User: The target is a bacterial YcfA family protein.

Target sequence: MRIVRPRKDVETALENKGFRKNNNDHRKFVYYSLSGKKTSIWTKTSHGTSHKDISLDNLKKMAKQCRLTLQDFCDLLDCPLSREEYEQRMVSGGYIMLKQI

Starting binder: GEEQEELFEEVVEKGKEIMKKLANSDVALRQNPREEDGERVYEFLLQNDAEEFVSLFIDLDEDGEVEVQVNEEELEPIEAVEKFKEAAAELVQ

Co-folded model of the target and the binder:
Amino acid sequence: MRIVRPRKDVETALENKGFRKNNNDHRKFVYYSLSGKKTSIWTKTSHGTSHKDISLDNLKKMAKQCRLTLQDFCDLLDCPLSREEYEQRMVSGGYIMLKQI
Amino acid sequence: GEEQEELFEEVVEKGKEIMKKLANSDVALRQNPREEDGERVYEFLLQNDAEEFVSLFIDLDEDGEVEVQVNEEELEPIEAVEKFKEAAAELVQ
């Protein structure tokens, strides 16, 4: 497991998994559901002492903001956890409320 | 520390009071406590029929610091409770 990650790699991975940059703060990323609806789930890549890399401590904060363990967040970033599976978990956990049917 | 833990509990209790006043409203309500690796999170989530939402997300990290968000906005804990109350009232109108 990488102890630090390039900020751009994390941002690209988030966008690939349905997060979109905030219009007013490009370091904030908000999850949009598979149906295209904005959710209350967001994270940011803007902290720590380095603009190039995201530290392990900041990855832990991001994981919590995404309602995941650190390992599951790393899986989200690294592909094993798909956007579809992520959304299923967020709905099951009550973090996203979808209209039925 | 202990002061931050008390602050966390205070904000959670204030959020619960707001949610209780909304119990008879036509909005969907969720309370989502979460605890992992010695860190605590409490989230209040409201959503109306138009899929508009308000979230109060309260985080006590492993360093013992309380961070609070209303939707995409990080705020001081007591200010966040006030913002959440106002936004929640607007959501039910």

All structures and binding outcomes here are computed predictions, not measurements. In the first trial, what does Arg34Val/Glu51Ile/Phe53Gln do to the binder?

Expert: Binder Arg34 hydrogen-bonds to the backbone of target Leu68, Glu51 pairs with target Lys37 and touches Lys99, and Phe53 lies on target Lys38, Thr39 and Ser40. The variant is predicted to bind far worse. It has no reliable pose, so the cause is uncertain, though it gives up a charge pair and aromatic packing together. The starting design remains the parent.

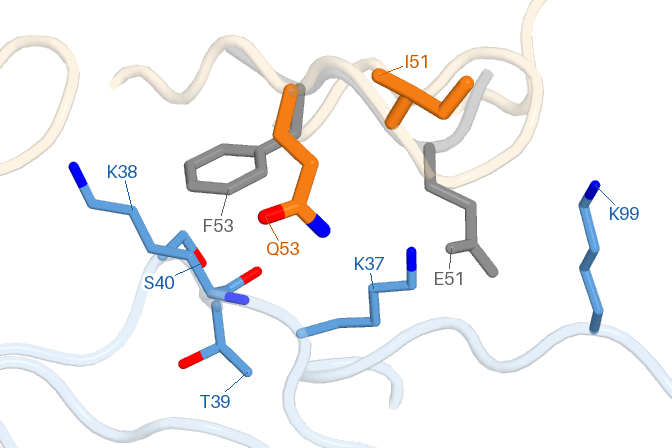
Phe53Gln/Glu51Ile overlaid on the parent's pose near target Lys37, Lys38, Thr39 and Ser40, with old side chains gray, new ones orange and target residues blue. Here and below, any dashes link polar atoms that lie close in one sampled model; only those that persist from model to model count as bonds in the text.

User: What about Phe53Leu/Gln69Asp/Ala80Gly?

Expert: Phe53 covers target Lys38 to Ser40, Gln69 packs against and hydrogen-bonds to target Trp42, and Ala80 sits in a binder helix without steady target contact. Predicted affinity decreases sharply, with no dependable placement. Leucine may cover less surface, aspartate may suit the tryptophan poorly, and glycine can loosen a helix.

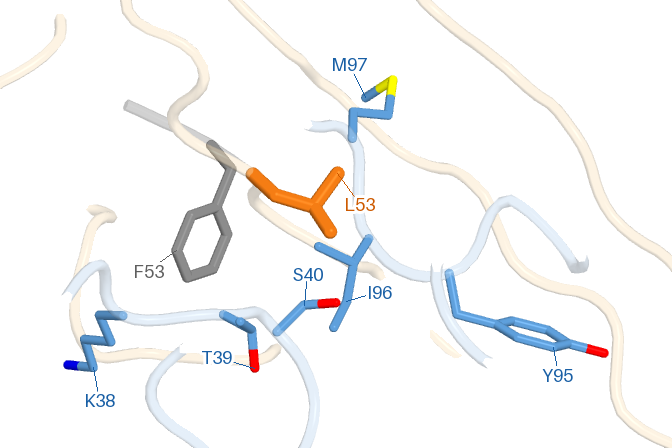
Phe53Leu overlaid on the parent's pose beside target Lys38, Thr39 and Ser40.

User: How does Arg30Glu/Gln47Ser/Phe57Val/Gln69Met fare?

Expert: Arg30 and Gln47 rest on target Met97, with Gln47 also bonding to its backbone. Phe57 meets target Arg67, and Gln69 target Trp42. This is a much poorer predicted binder. Its pose is unresolved, but the shorter serine and valine plausibly leave gaps.

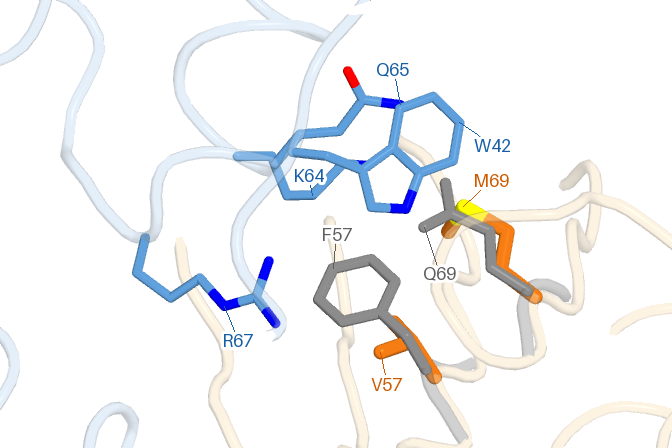
Gln69Met/Phe57Val overlaid on the parent's pose near target Trp42 and Arg67.

User: And Glu43Asp/Phe53Ile/Phe57Met/Leu60Pro?

Expert: Glu43 forms a salt bridge with target Arg67, which binder Phe57 also touches. Phe53 covers target Lys38 to Ser40, and Leu60 grazes target Lys64. The variant comes out behind in the prediction, without a trustworthy pose. Proline may disrupt the binder's third strand, which also loses two aromatic rings.

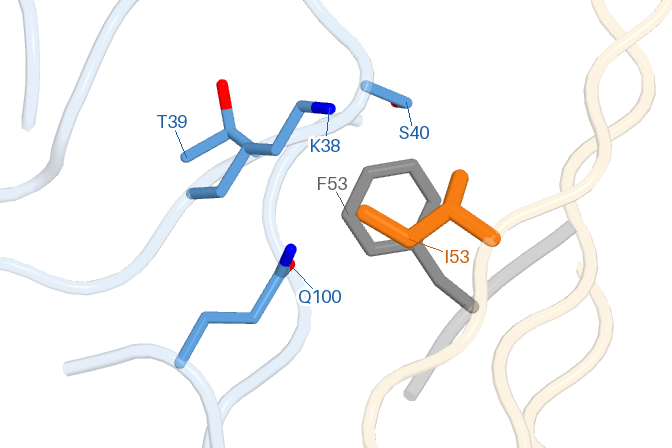
Phe53Ile beside target Lys38, Thr39 and Ser40.

User: What happens with Asn32Thr/Arg34Ser/Phe53Glu/Glu72Asp?

Expert: Asn32 bonds to the backbone of target Gly94 and touches Tyr95, Arg34 bonds to target Leu68, and Phe53 covers target Lys38 to Ser40. From a binder loop, Glu72 reaches target Asn22, Lys28, Val30, Lys38 and Trp42. These mutations are expected to hurt badly. No clear pose emerges; among other possibilities, aspartate may be too short to keep the salt bridge to target Lys38.

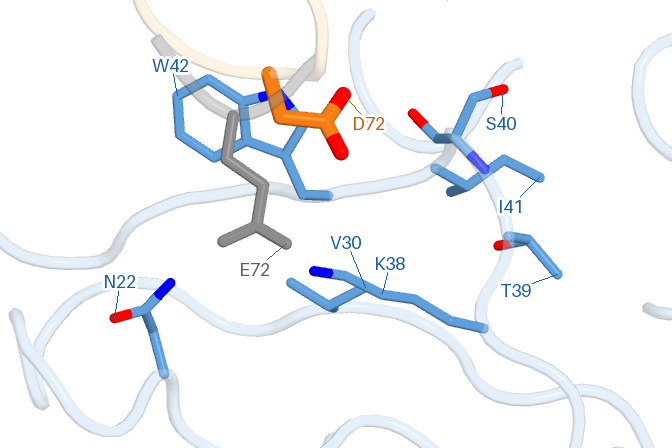
Glu72Asp overlaid on the parent's pose among target Asn22, Val30, Lys38 and Trp42.

User: What does Asn32Glu/Asp59Tyr/Glu62Asp do?

Expert: Asn32 contacts target Gly94 and Tyr95, Asp59 pairs with target Lys64, and Glu62 pairs with target Lys60 while close to the like-charged target Asp57. Predicted affinity decreases. Tyr59 packs against target Lys61 and Lys64, but both salt bridges disappear and Asp62 stays near target Asp57. Binder Glu32 disengages, and Arg34 and Gln47 lose their bonds to the target backbone. These losses probably outweigh the new packing.

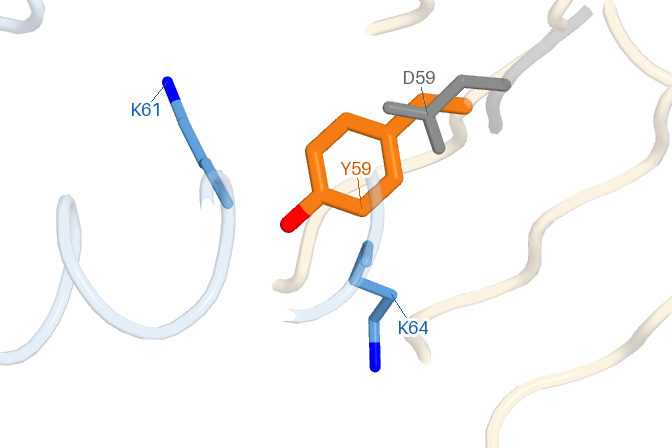
Asp59Tyr beside target Lys61 and Lys64.

User: How about Gly1Asn/Asn32Ile/Val41Thr/Leu60Phe?

Expert: Gly1 has no steady target contact, Asn32 meets target Gly94 and Tyr95, and Val41 rests on target Lys64, which binder Leu60 brushes. The variant is predicted to bind better and becomes the parent. Ile32 packs against target Gly94 and Tyr95 without the old hydrogen bond, suggesting that this patch suits a nonpolar side chain. Thr41 only grazes target Lys64, but binder Phe60 gains a backbone hydrogen bond to it, and binder Glu67 pairs with target Lys61. No single mutation can take the credit.

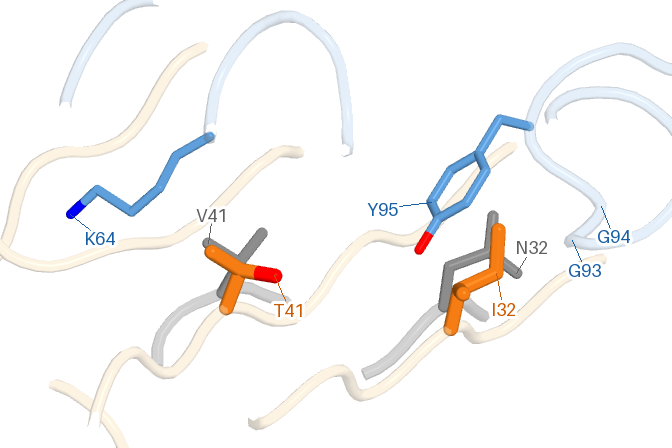
Asn32Ile/Val41Thr near target Lys64, Gly94 and Tyr95.

User: What comes of Ser25Pro/Ile32Val/Arg34Met/Thr41Ser?

Expert: Ser25 has no steady partner, Ile32 covers target Gly94 and Tyr95, Arg34 now rests on target Arg67 and Leu68, and Thr41 skims target Lys64. The result is a poorer predicted binder. Val32 keeps only target Tyr95 and Met34 only target Arg67, while binder Phe60's backbone bond moves to target Lys61. Thinner packing along the binder's first strand may be responsible.

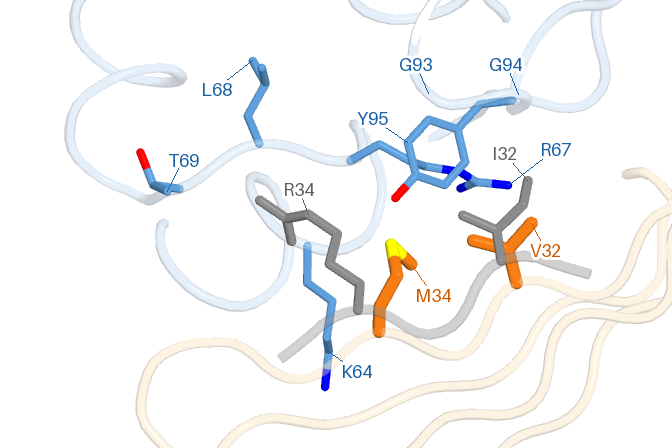
Arg34Met/Ile32Val near target Arg67, Leu68, Gly94 and Tyr95.

User: And Arg30Lys/Arg34Glu/Glu51Asp/Phe57Tyr?

Expert: Arg30 touches target Met97, Arg34 target Arg67 and Leu68, Glu51 target Lys37 and Lys99, and Phe57 target Arg67. This variant comes out far behind in the prediction. The pose shifts: Lys30 moves to target Gly93 and Tyr95, Tyr57 moves to target Trp42, and binder Glu34 loses contact, although Asp51 still pairs with target Lys37. Losing the grip around target Arg67 may let the binder slide.

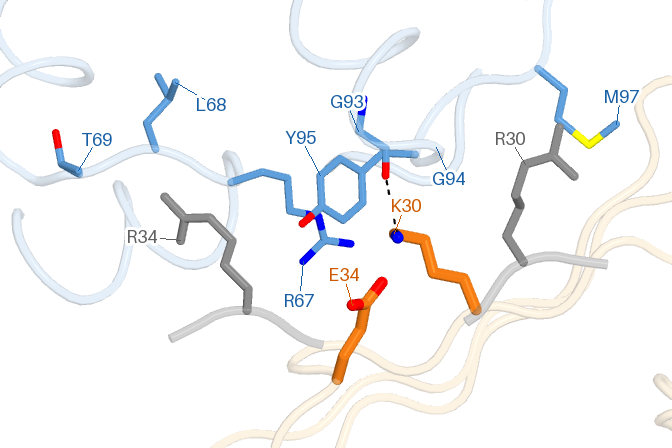
Arg30Lys/Arg34Glu near target Arg67, Leu68, Gly93, Tyr95 and Met97.

User: How does Ile32Ala/Phe53Gly/Glu72Asp compare?

Expert: Ile32 sits on target Gly94 and Tyr95, Phe53 on target Lys38 to Ser40, and Glu72 among target Asn22, Lys28, Val30, Lys38 and Trp42. Predicted affinity decreases greatly, and the binder cannot be reliably placed. Every mutation shortens a side chain, probably weakening several patches at once.

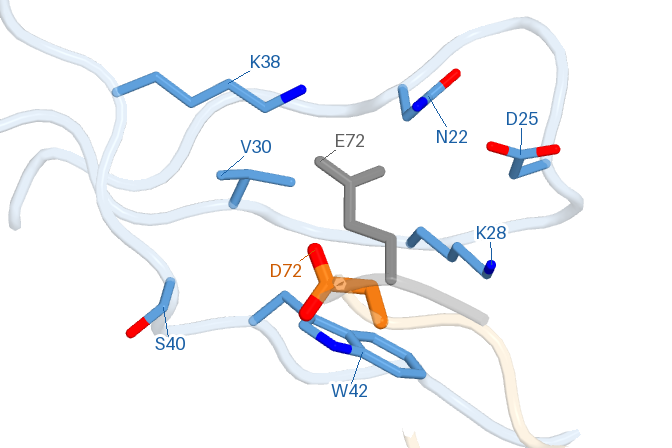
Glu72Asp overlaid on the parent's pose near target Asn22, Lys28, Lys38 and Trp42.

User: What about Gln47Phe/Glu52Tyr/Asn71Gly?

Expert: Gln47 touches target Met97 and bonds to its backbone, binder Glu52 has no steady partner, and Asn71 makes a backbone hydrogen bond to target Trp42. Together the mutations are expected to help, and this becomes the parent. Phe47 lies against target Met97, Tyr52 reaches target Thr39 and Ser40, and Gly71 keeps the backbone bond, which needs no side chain. Binder Ala50 gains target Met97 and Lys99, while binder Arg30 and Leu45 leave that methionine and Phe53 leaves target Thr39. The added aromatic packing plausibly outweighs those losses.

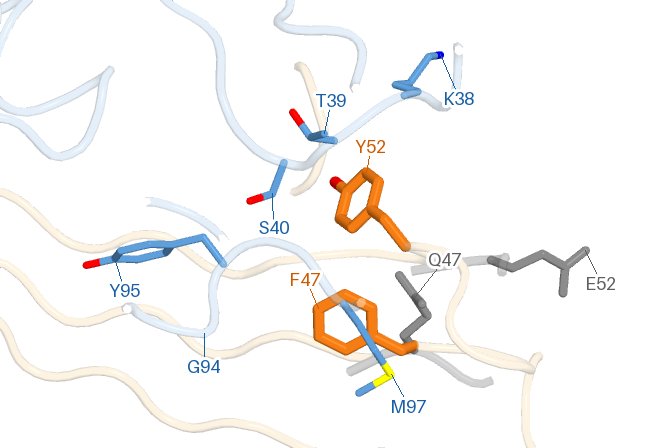
Gln47Phe/Glu52Tyr near target Thr39, Ser40 and Met97.

User: What does Ile32Phe/Arg34Phe/Tyr52Glu do?

Expert: Ile32 covers target Gly94 and Tyr95, and Tyr52 target Thr39 and Ser40. Arg34 rests on target Arg67 and Leu68, bonding to the former's backbone. The variant is predicted to bind much worse. Binder Phe32 keeps its partners, but Phe34 and Glu52 have none, and Ala50 loses its packing. Contacts gained elsewhere apparently cannot compensate.

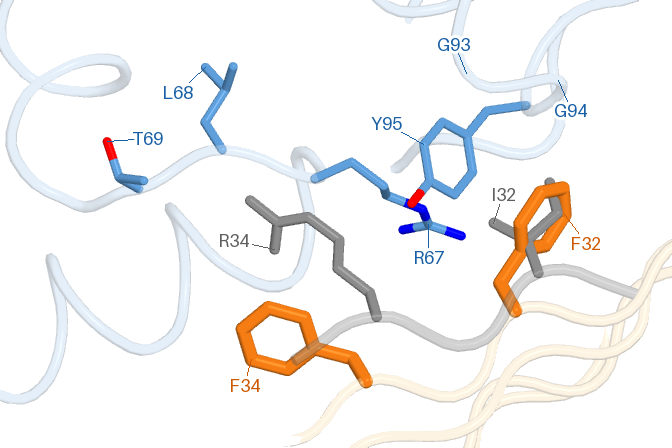
Ile32Phe/Arg34Phe near target Arg67, Leu68, Gly94 and Tyr95.

User: And Ala28Val/Ile32Ser/Gln69Ile?

Expert: Ala28 touches target Met97, Ile32 target Gly94 and Tyr95, and Gln69 target Trp42. This is a far poorer predicted binder. Binder Val28 and Ile69 keep their partners, but Ser32 hardly reaches target Tyr95. Binder Arg30 also loses a bond to target Gly94, and Arg34 leaves target Leu68. A small polar serine may leave the first strand poorly seated.

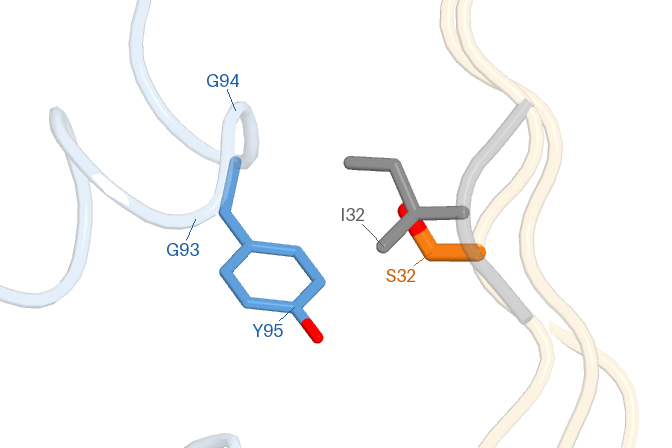
Ile32Ser beside target Gly93, Gly94 and Tyr95.

User: How does Arg30Leu/Arg34Glu/Asp61Glu fare?

Expert: Binder Arg30 and Arg34 bond to the target backbone at Gly94 and Arg67 respectively, and Asp61 brushes target Lys61. Predicted affinity decreases steeply, leaving no credible pose. Neither leucine nor glutamate can replace arginine as a side-chain hydrogen-bond donor, which may matter more than placing an acid near target Arg67.

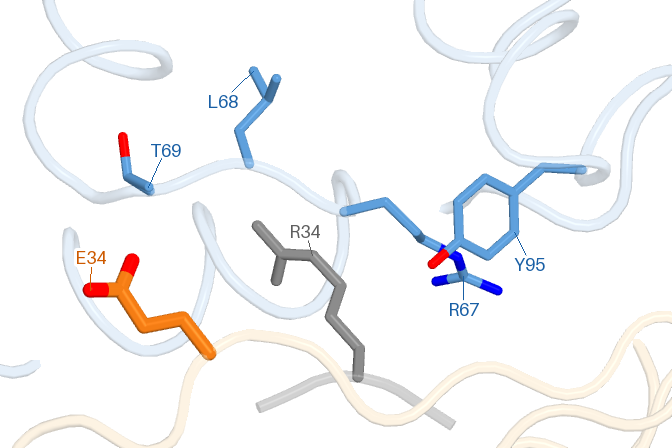
Arg34Glu overlaid on the parent's pose near target Arg67, Leu68 and Thr69.

User: What happens with Ile32Ser/Phe57Leu/Glu72Asp?

Expert: Ile32 covers target Gly94 and Tyr95, and Phe57 target Gln65 and Arg67. Glu72 pairs with target Lys38 and makes a backbone bond to target Lys28. The set is expected to hurt severely. Without a reliable pose the cause stays open, though Ile32Ser and Glu72Asp each appeared in earlier large setbacks.

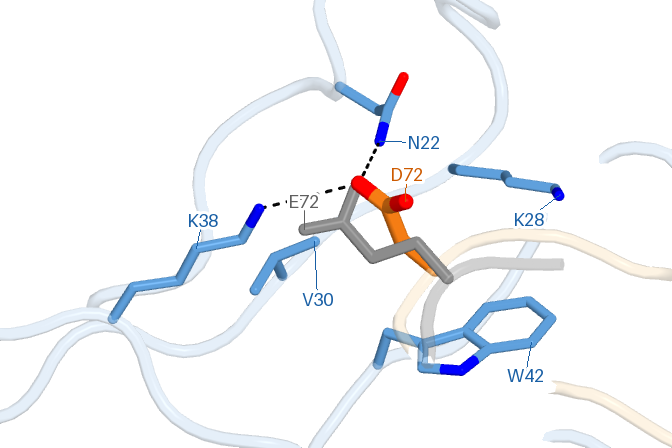
Glu72Asp near target Asn22, Lys28, Val30, Lys38 and Trp42.

User: How about Glu43Ser/Asp59Phe/Leu91Ile?

Expert: Glu43 pairs with target Arg67 and contacts target Ser40 and Tyr95. Asp59 pairs with target Lys61 and touches Lys64, while binder Leu91 has no steady partner. The variant comes out ahead in the prediction and becomes the parent. Ser43 only skims target Arg67 and Tyr95, and Phe59 packs against target Lys61. Binder Phe57, Arg30 and Glu62 gain packing with target Lys64, Met97 and Asp57 respectively. Rings along the lysines' hydrocarbon stems may repay the lost salt bridges, but tyrosine at binder position 59 belonged to a losing set, so the accompanying mutations may matter.

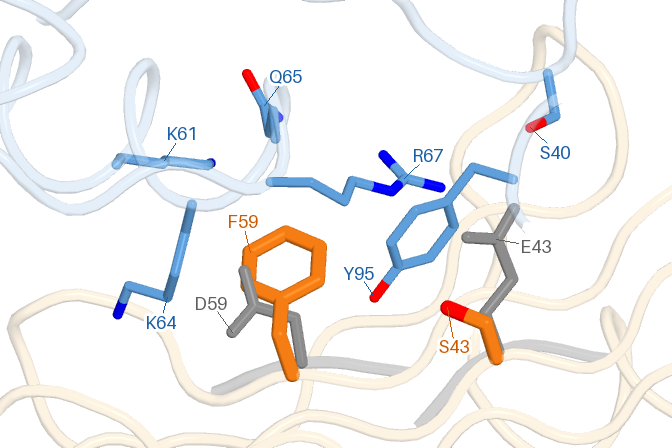
Asp59Phe/Glu43Ser near target Lys61, Lys64, Arg67 and Tyr95.

User: What does Ile32Val/Gln69Leu/Glu74Ile do?

Expert: Ile32 covers target Gly94 and Tyr95. Binder Gln69 and Glu74 lie against target Trp42, and Glu74 also pairs with target Lys61. The variant is predicted to bind far worse. The new side chains keep that packing, but the salt bridge disappears, binder Arg34 leaves target Arg67, and binder Glu36 leaves target Thr69. Extra hydrophobicity near the tryptophan seems not to offset these losses.

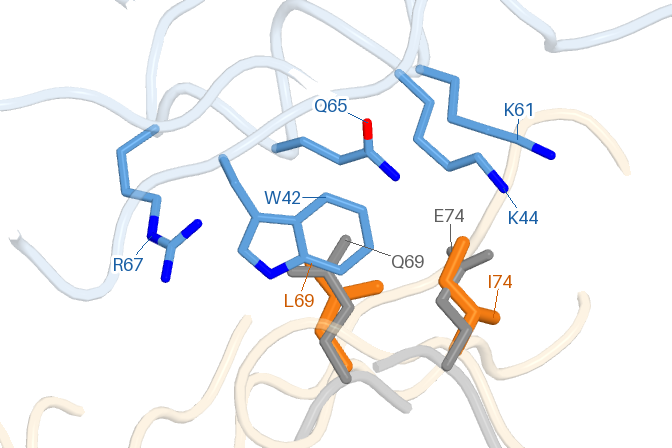
Glu74Ile/Gln69Leu near target Trp42, Lys44 and Lys61.

User: Which design is best overall?

Expert: The design carrying Gly1Asn/Asn32Ile/Val41Thr/Leu60Phe, Gln47Phe/Glu52Tyr/Asn71Gly and Glu43Ser/Asp59Phe/Leu91Ile is predicted to bind far better than the start, with a confidently modelled interface.

Its sequence: NEEQEELFEEVVEKGKEIMKKLANSDVALRQIPREEDGERTYSFLLFNDAEYFVSLFIFFDEDGEVEVQVGEEELEPIEAVEKFKEAAAEIVQ

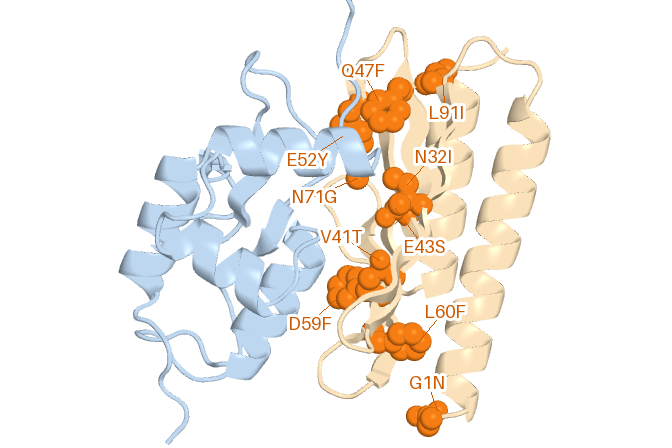
The whole final complex, with the target pale blue, the binder pale orange and side chains that differ from the start as orange spheres.

User: What does this target want from a binder?

Expert: The predictions favor nonpolar and aromatic side chains along the binder's strands: Ile32 on target Gly94 and Tyr95, Phe47 on target Met97, Tyr52 on target Thr39 and Ser40, Phe57 on target Lys64, Gln65 and Arg67, and Phe59 on target Lys61.

Around these, they favor long polar side chains. Binder Arg30 and Arg34 bond to the target backbone, Gln69 lies on target Trp42, Glu72 pairs with target Lys38, and binder Glu67 and Glu74 pair with target Lys61. Binder positions 60 and 71 add backbone hydrogen bonds.

They disfavor sets that shrink binder Ile32, shorten Glu72, put proline in the third strand, or replace Arg34, Phe57 or Gln69. Every set replacing binder Phe53 also falls behind, although it is not among the final design's steady contacts. Because mutations always come in groups, each single-position preference remains an inference.